# A minibinder for a putative pterin-4-alpha-carbinolamine dehydratase

The starting design was a 93-residue minibinder that rested two helices and a short strand against its target, a putative pterin-4-alpha-carbinolamine dehydratase from Roseiflexus sp. All structures and binding effects described here were computed, and none is an experimental finding.

Target sequence: MATRLSDAEIEERLGDLTGWTRQGNEIRKTFQLPSFPSAIAFVVNVAFLAEAAGHHPDIDIRWRKVTLSLTTHDAGGLTQKDFDLATQIDEIM

Starting binder: DQRKLRKKYQRIMEEFIEAAIKFKRAESSGDEEQARREAPTLKRLKKKLEKLEKKFSERTSTGAKKIFDIVYELVDAAAEKDGEDAHIKIRLN

A model of the two together, with the target as the first chain:
Amino acid sequence: MATRLSDAEIEERLGDLTGWTRQGNEIRKTFQLPSFPSAIAFVVNVAFLAEAAGHHPDIDIRWRKVTLSLTTHDAGGLTQKDFDLATQIDEIM
Amino acid sequence: DQRKLRKKYQRIMEEFIEAAIKFKRAESSGDEEQARREAPTLKRLKKKLEKLEKKFSERTSTGAKKIFDIVYELVDAAAEKDGEDAHIKIRLN
């Protein structure tokens, strides 16, 4: 079971990421792709990463903009799993 | 390496989605000749994607099937609406 991170730990990990912001118990980032097909292809890649990690984001697609939200429901907040997956997602681009 | 493989997958998936949207729009408007022109491209690209997917994961047929189901749902949504107004939410958790 993953351990819920403290506010200080969350701030530290956010400092290592680019473009991810905190909303309560979640972190979010909006990716703007060159086209709708690119946005969908990106979502498919995210889905493959999520399956491999056993940890899944919420995905919101608005034309070329993909917003990903990460949280760990079992922990009631953010854990290292959320930040590890965010790092892997950033590496797609 | 996995990063190069994912970038290749990204490009081919984008191409597939473009062709799929054209196909679905042609079907919806009754343009059977345009739909028939897109079908060979879709078959070719799907085969390429299936080969690449085997390299990503030991894969389960279940995971791969779920991914393509999501892709087709997104393509259907894009084909039925003005692409710029498309808004799709996915919860994968």

Binder helices 1 and 3 covered a largely hydrophobic helical face of the target, including Phe36, Ile40, Val44 and Phe48. The binder's strand and the loop before it made backbone hydrogen bonds with target Ile59, Ile61 and Trp63.

Each trial applied swaps to the reference, meaning the best design so far. Swapped residues always belong to the binder, and the residues they touch belong to the target.

## 1. Ile90Leu + Arg91Lys

In the strand, Ile90 paired its backbone with target Ile59, while neighboring Arg91 formed a salt bridge with Asp58. Predicted binding was about the same, and the reference stayed. Leu90 kept the pairing, but Lys91 only grazed Asp58, suggesting that the salt bridge mattered little.

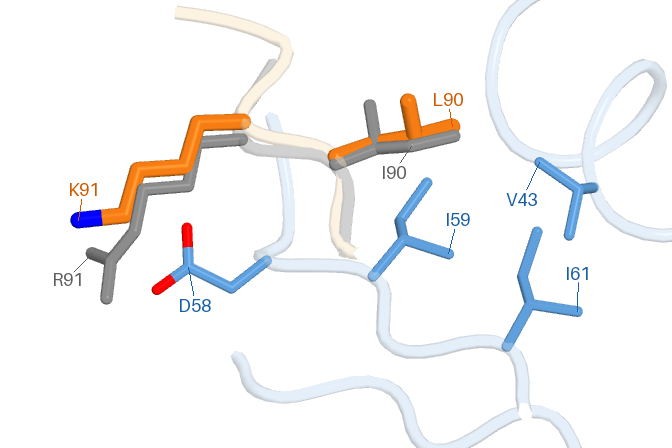
Ile90Leu + Arg91Lys near target Val43, Asp58, Ile59 and Ile61, with old side chains gray, new ones orange and target residues blue. In every panel, a dashed line is a polar contact in that particular model; only those that persist from model to model count as bonds in the text.

## 2. Glu14Lys + Val71His

Glu14 in helix 1 hydrogen-bonded to target Ser35 and Ser38, and Val71 in helix 3 brushed Val44. The variant was expected to be a weaker binder and was dropped. It could not be placed reliably on the target. Either the charge reversal or a polar ring beside the hydrophobic face may have been responsible.

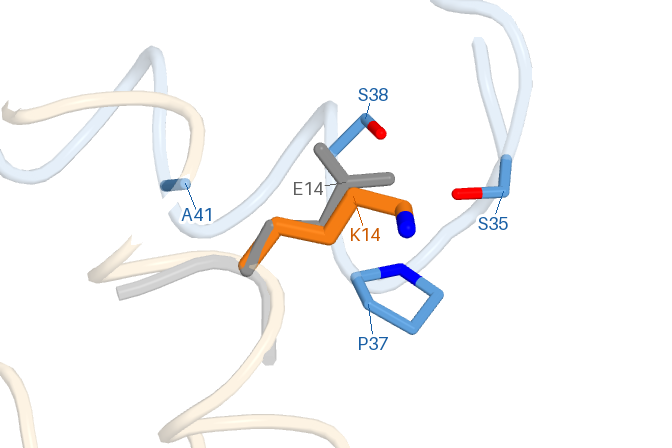
Glu14Lys beside target Ser35, Pro37 and Ser38.

## 3. Glu18Ser + Gly63Met

Glu18 in helix 1 lay against target Pro37, while Gly63 in helix 3 had no steady partner. This design was expected to be a much stronger binder and became the reference.

Ser18 still touched Pro37, and Met63 now reached Ala47 and Glu51. Binder Arg6 gained contacts with target Asn45 and Phe48, although Glu14 lost its serine hydrogen bonds. Methionine plausibly filled empty space and favored the helix more than glycine did, but neither swap was tested alone.

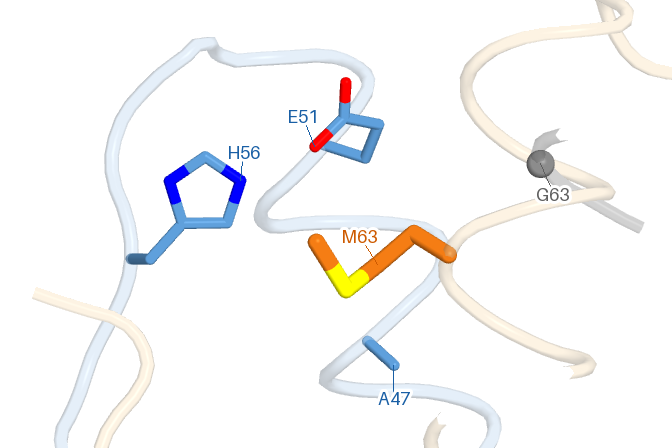
Gly63Met with target Ala47, Glu51 and His56.

## 4. Ala64Ser + Ile88Ala + Arg91Lys

Ala64 in helix 3 touched target Phe48, strand residue Ile88 packed and paired with Ile61, and Arg91 bridged to Asp58. A much weaker binder was predicted, so the swaps were discarded. Ser64 lost Phe48, Ala88 kept only its backbone bond, and Lys91 scarcely reached Asp58. Since Arg91Lys had been tolerated in trial 1, lost nonpolar packing was the likelier cause.

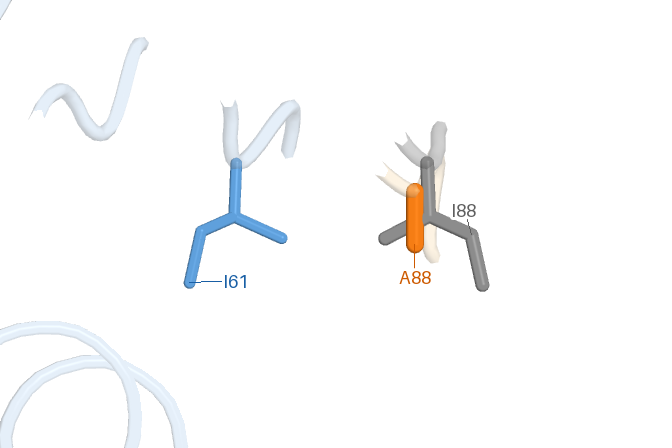
Ile88Ala opposite target Ile61.

## 5. Lys7Pro + Lys89Arg

Lys7 in helix 1 skimmed target Asn45 and Ile92, and Lys89 in the strand rested on Asp60. The result, expected to be a far weaker binder, was set aside. Pro7 and Arg89 made only glancing contacts, and binder Arg6 lost target Phe48. Proline lacks a backbone amide hydrogen and may have distorted helix 1.

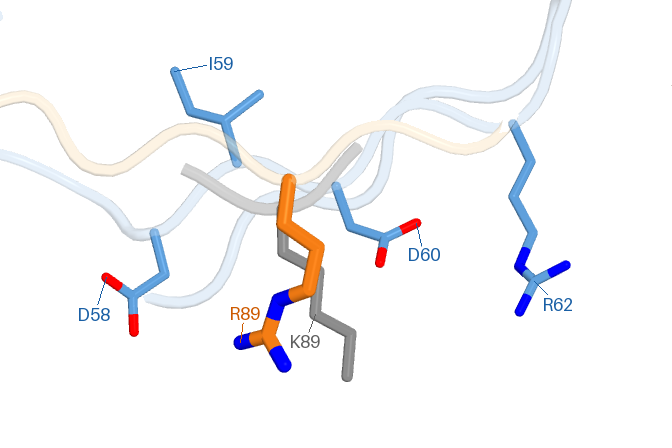
Lys89Arg near target Asp58, Ile59, Asp60 and Arg62.

## 6. Ile21Ala + Leu92Arg

Ile21 in helix 1 covered target Phe36 and Pro37. In the tail, Leu92 touched His56 and Pro57, and its backbone bonded to Asp58. Predicted binding fell sharply, and the reference stood. No dependable bound structure emerged, but both swaps removed branched hydrophobic side chains from the interface, a plausible cost.

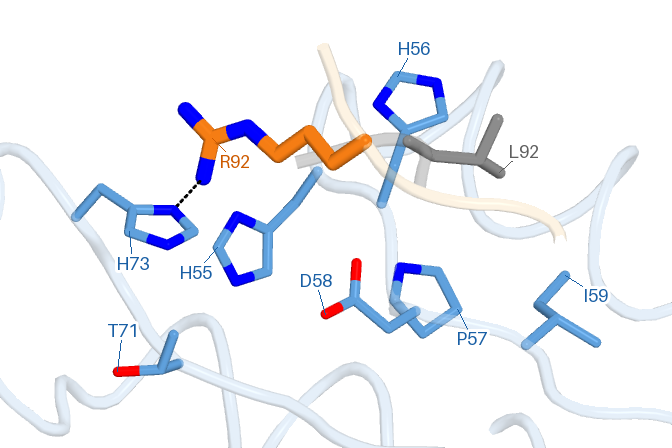
Leu92Arg among target His56, Pro57, Asp58 and Ile59.

## 7. Glu14Asp + Lys55Leu + Ile67Met

Glu14 lay against target Pro37 and Ser38, Lys55 in helix 2 had no lasting contact, and Ile67 in helix 3 touched Ala47. The combination was expected to be a stronger binder, and all three swaps were carried forward.

The shorter Asp14 added a hydrogen bond to Ser38, and flexible Met67 reached both Val44 and Ala47. Leu55 remained off the interface. Binder Met63 also picked up target Phe48, so helix 3 may have settled more snugly, though the credit could not be divided.

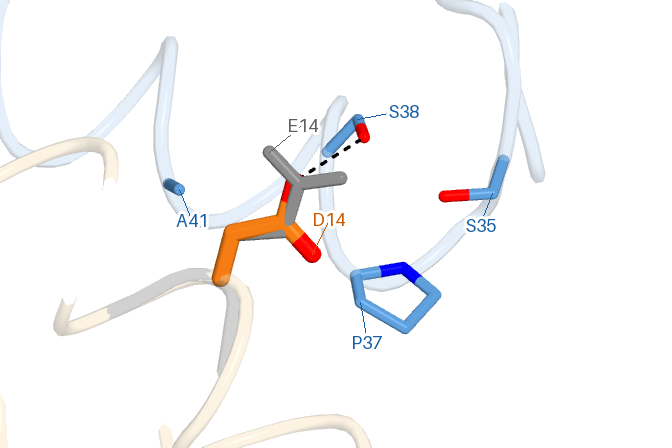
Glu14Asp beside target Ser35, Pro37 and Ser38.

## 8. Gln10Glu + Asp14Glu

In helix 1, Gln10 touched target Ala41 and Phe42 and hydrogen-bonded to Asn45, while Asp14 bonded to Ser38. Expected binding hardly moved, and neither swap was kept. Glu10 preserved the Asn45 bond, whereas Glu14 lost the bond to Ser38. That bond therefore seemed unlikely to explain the previous gain alone.

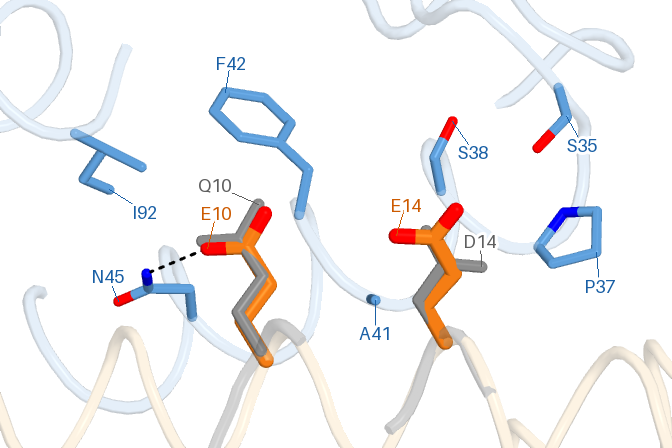
Gln10Glu + Asp14Glu with target Ser38, Ala41, Phe42 and Asn45.

## 9. Arg59Tyr + Ala78Asp

At opposite ends of helix 3, Arg59 made a salt bridge and hydrogen bond with target Glu51, and Ala78 sat against Phe36. This variant was expected to be a much weaker binder and was rejected. Neither new residue held a contact, and binder Arg6 lost target Asn45 and Phe48. Tyrosine could not replace the positive charge, and aspartate probably suited the aromatic surface poorly.

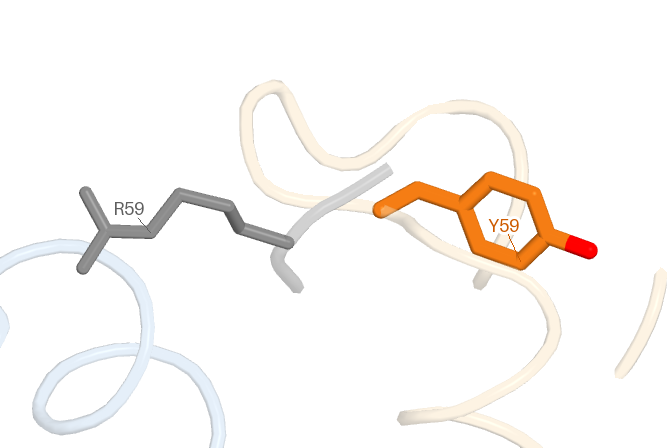
Arg59Tyr, with the old binder overlaid on the new pose.

## 10. Tyr9Trp + Phe56Tyr + Glu84Ser

Tyr9 in helix 1 touched target Val44 and Phe48, while loop residues Phe56 and Glu84 met Phe48 and Trp63, respectively. The prediction was a far weaker binder, leaving the reference unchanged. The binding arrangement was too uncertain to interpret, though larger aromatics may have crowded Phe48.

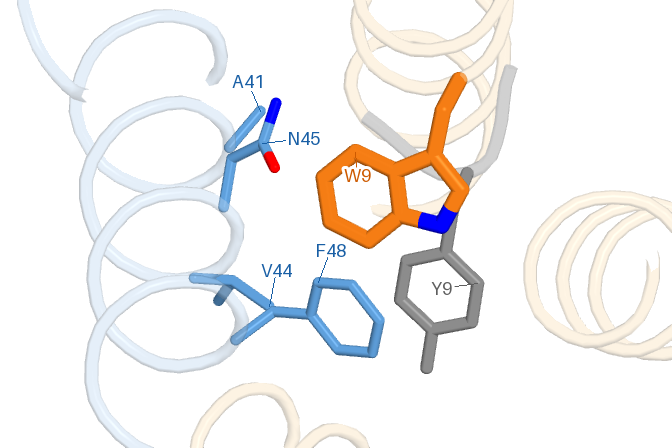
Tyr9Trp near target Val44, Asn45 and Phe48.

## 11. Lys7Ile + Ala64Val

Lys7 now hydrogen-bonded to the backbone of target Ile92, and Ala64 touched Phe48. Expected to be a much weaker binder, this design was also dropped. Ile7 could not make the hydrogen bond. Val64 still met Phe48, but binder Met63 no longer did, perhaps because the branched valine disturbed a close fit.

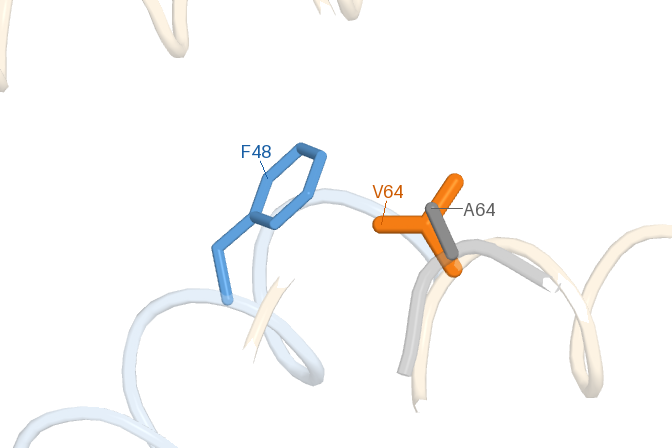
Ala64Val against target Phe48.

## 12. Glu84Asp + Ile90Leu + Asn93Ser

Glu84 touched target Trp63, Ile90 paired with Ile59, and terminal Asn93 rested on His56. A comparable binder was predicted, and the reference stayed. All those contacts survived, which may explain the tolerance. Leu90 added packing against Ile59 without evident benefit.

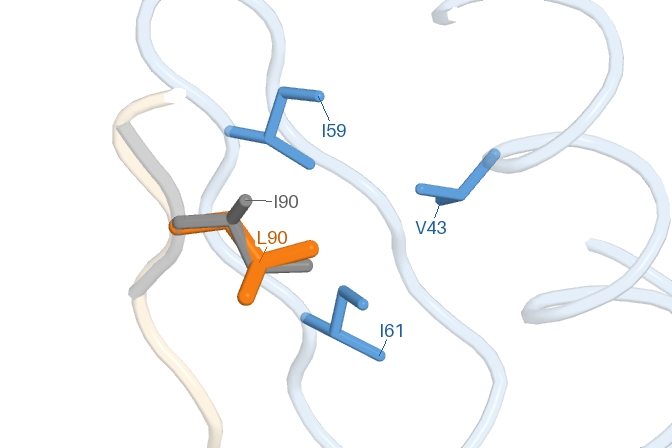
Ile90Leu with target Val43, Ile59 and Ile61.

## 13. Ala86Val + Ile88Val

Just before the strand, Ala86 touched target Phe36 and paired its backbone with Trp63, while Ile88 paired with Ile61. The variant was expected to be a stronger binder and became the reference. Both backbone bonds persisted, and Val86 added packing against Trp63. That extra nonpolar contact and valine's preference for extended backbones may have helped, although the swaps were not separated.

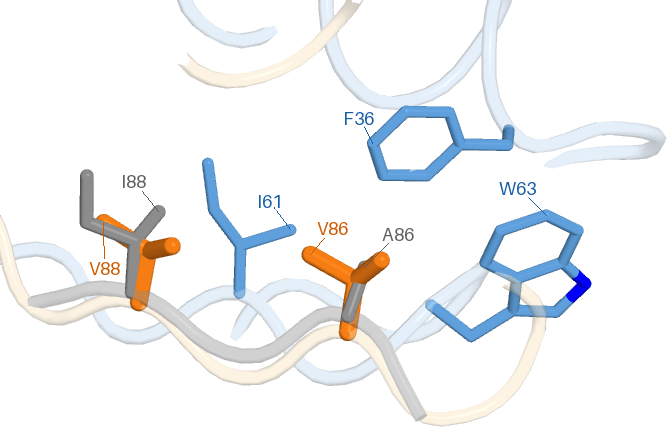
Ala86Val + Ile88Val beside target Phe36, Ile61 and Trp63.

## 14. Thr60Leu + Leu74Ile + Gly83Glu

In helix 3, Thr60 touched target Phe48, and Leu74 touched Phe36 and Ile40. Loop residue Gly83 grazed Trp63. Predicted binding stayed about level, so nothing was adopted. Ile74 kept its partners, Leu60 added Glu51, and Glu83 reached Phe36. The contacts did not explain why these additions brought no gain.

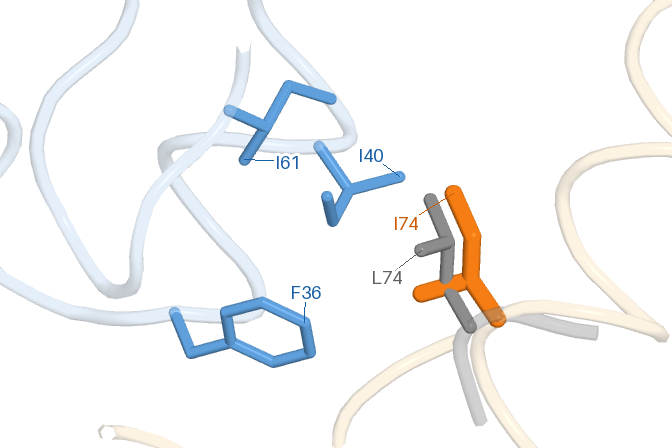
Leu74Ile near target Phe36, Ile40 and Ile61.

## 15. Ile17Val + Gly83Glu

Ile17 in helix 1 covered target Pro37 and Ile40, and Gly83 lay at the fringe of Trp63. This design was expected to bind about as well and was not retained. Val17 kept both partners. Glu83 met Trp63, but binder Glu84 lost its contact there and Val86 its backbone bond, possibly an even trade.

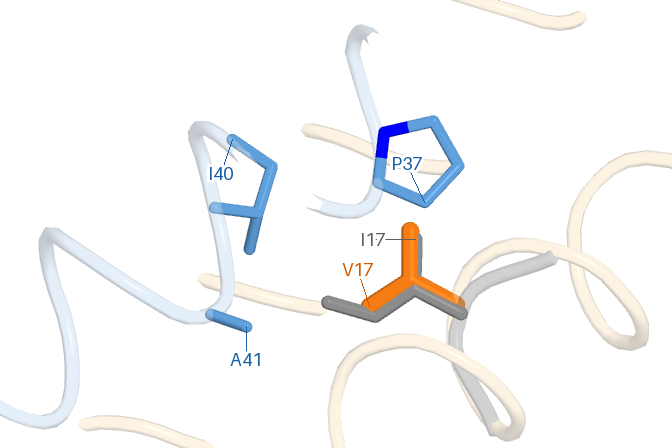
Ile17Val with target Pro37, Ile40 and Ala41.

## 16. Thr41Lys + Ile90Leu

Thr41 in helix 2 had no stable target contact, and Ile90 paired with target Ile59. No real change in binding was predicted, and the reference held. Lys41 stayed off the interface, while Leu90 packed against Ile59 and Ile61. Position 90 again appeared to accept either isomer.

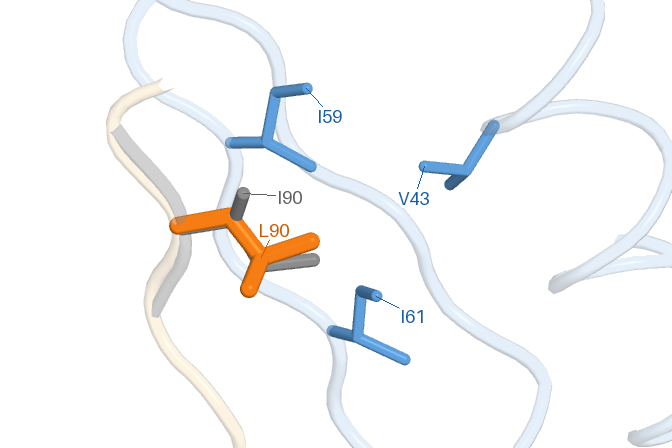
Ile90Leu beside target Val43, Ile59 and Ile61.

## The final design

The best design came from trial 13 and was expected to be a much stronger binder than the start. It carried Glu14Asp + Glu18Ser + Lys55Leu + Gly63Met + Ile67Met + Ala86Val + Ile88Val, and its interface was modelled with confidence.

Final binder: DQRKLRKKYQRIMDEFISAAIKFKRAESSGDEEQARREAPTLKRLKKKLEKLEKLFSERTSTMAKKMFDIVYELVDAAAEKDGEDVHVKIRLN

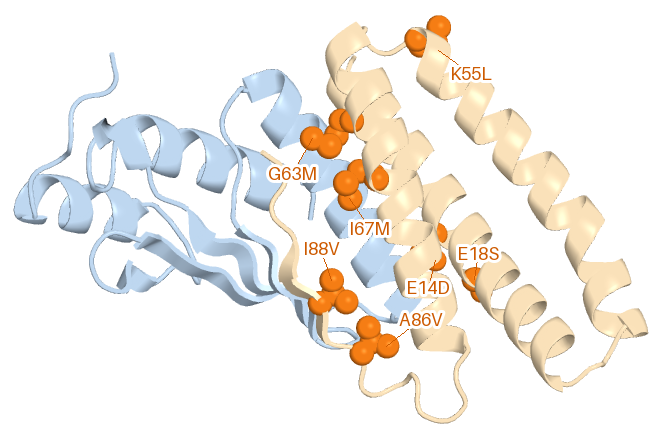
The final complex, with the target pale blue, the binder pale orange and side chains that differ from the start as orange spheres.

## What this target wants

The predictions favored nonpolar coverage of the target's helical face. Binder Met63 and Met67 covered the patch around target Ala47, and binder Tyr9, Phe56 and a small Ala64 surrounded target Phe48. Binder Ile17, Ile21, Leu74 and Ala78 covered the end bearing target Phe36 and Ile40.

They also favored backbone pairing from binder positions 86, 88 and 90 to target Trp63, Ile61 and Ile59, with valine at the first two and isoleucine or leucine at the third. Polar links completed the interface, from binder Arg6 and Gln10 to target Asn45, Lys7 to the Ile92 backbone, and Arg59 to Glu51.

Because swaps came in groups, the warnings remain inferences. The predictions argued against proline in helix 1, lysine at position 14, bulkier residues at 9, 56 or 64, and giving up the links from Lys7 or Arg59. They likewise disfavored trimming hydrophobic contacts to alanine at 21 or 88, or placing polar or charged side chains at 64, 71, 78 or 92.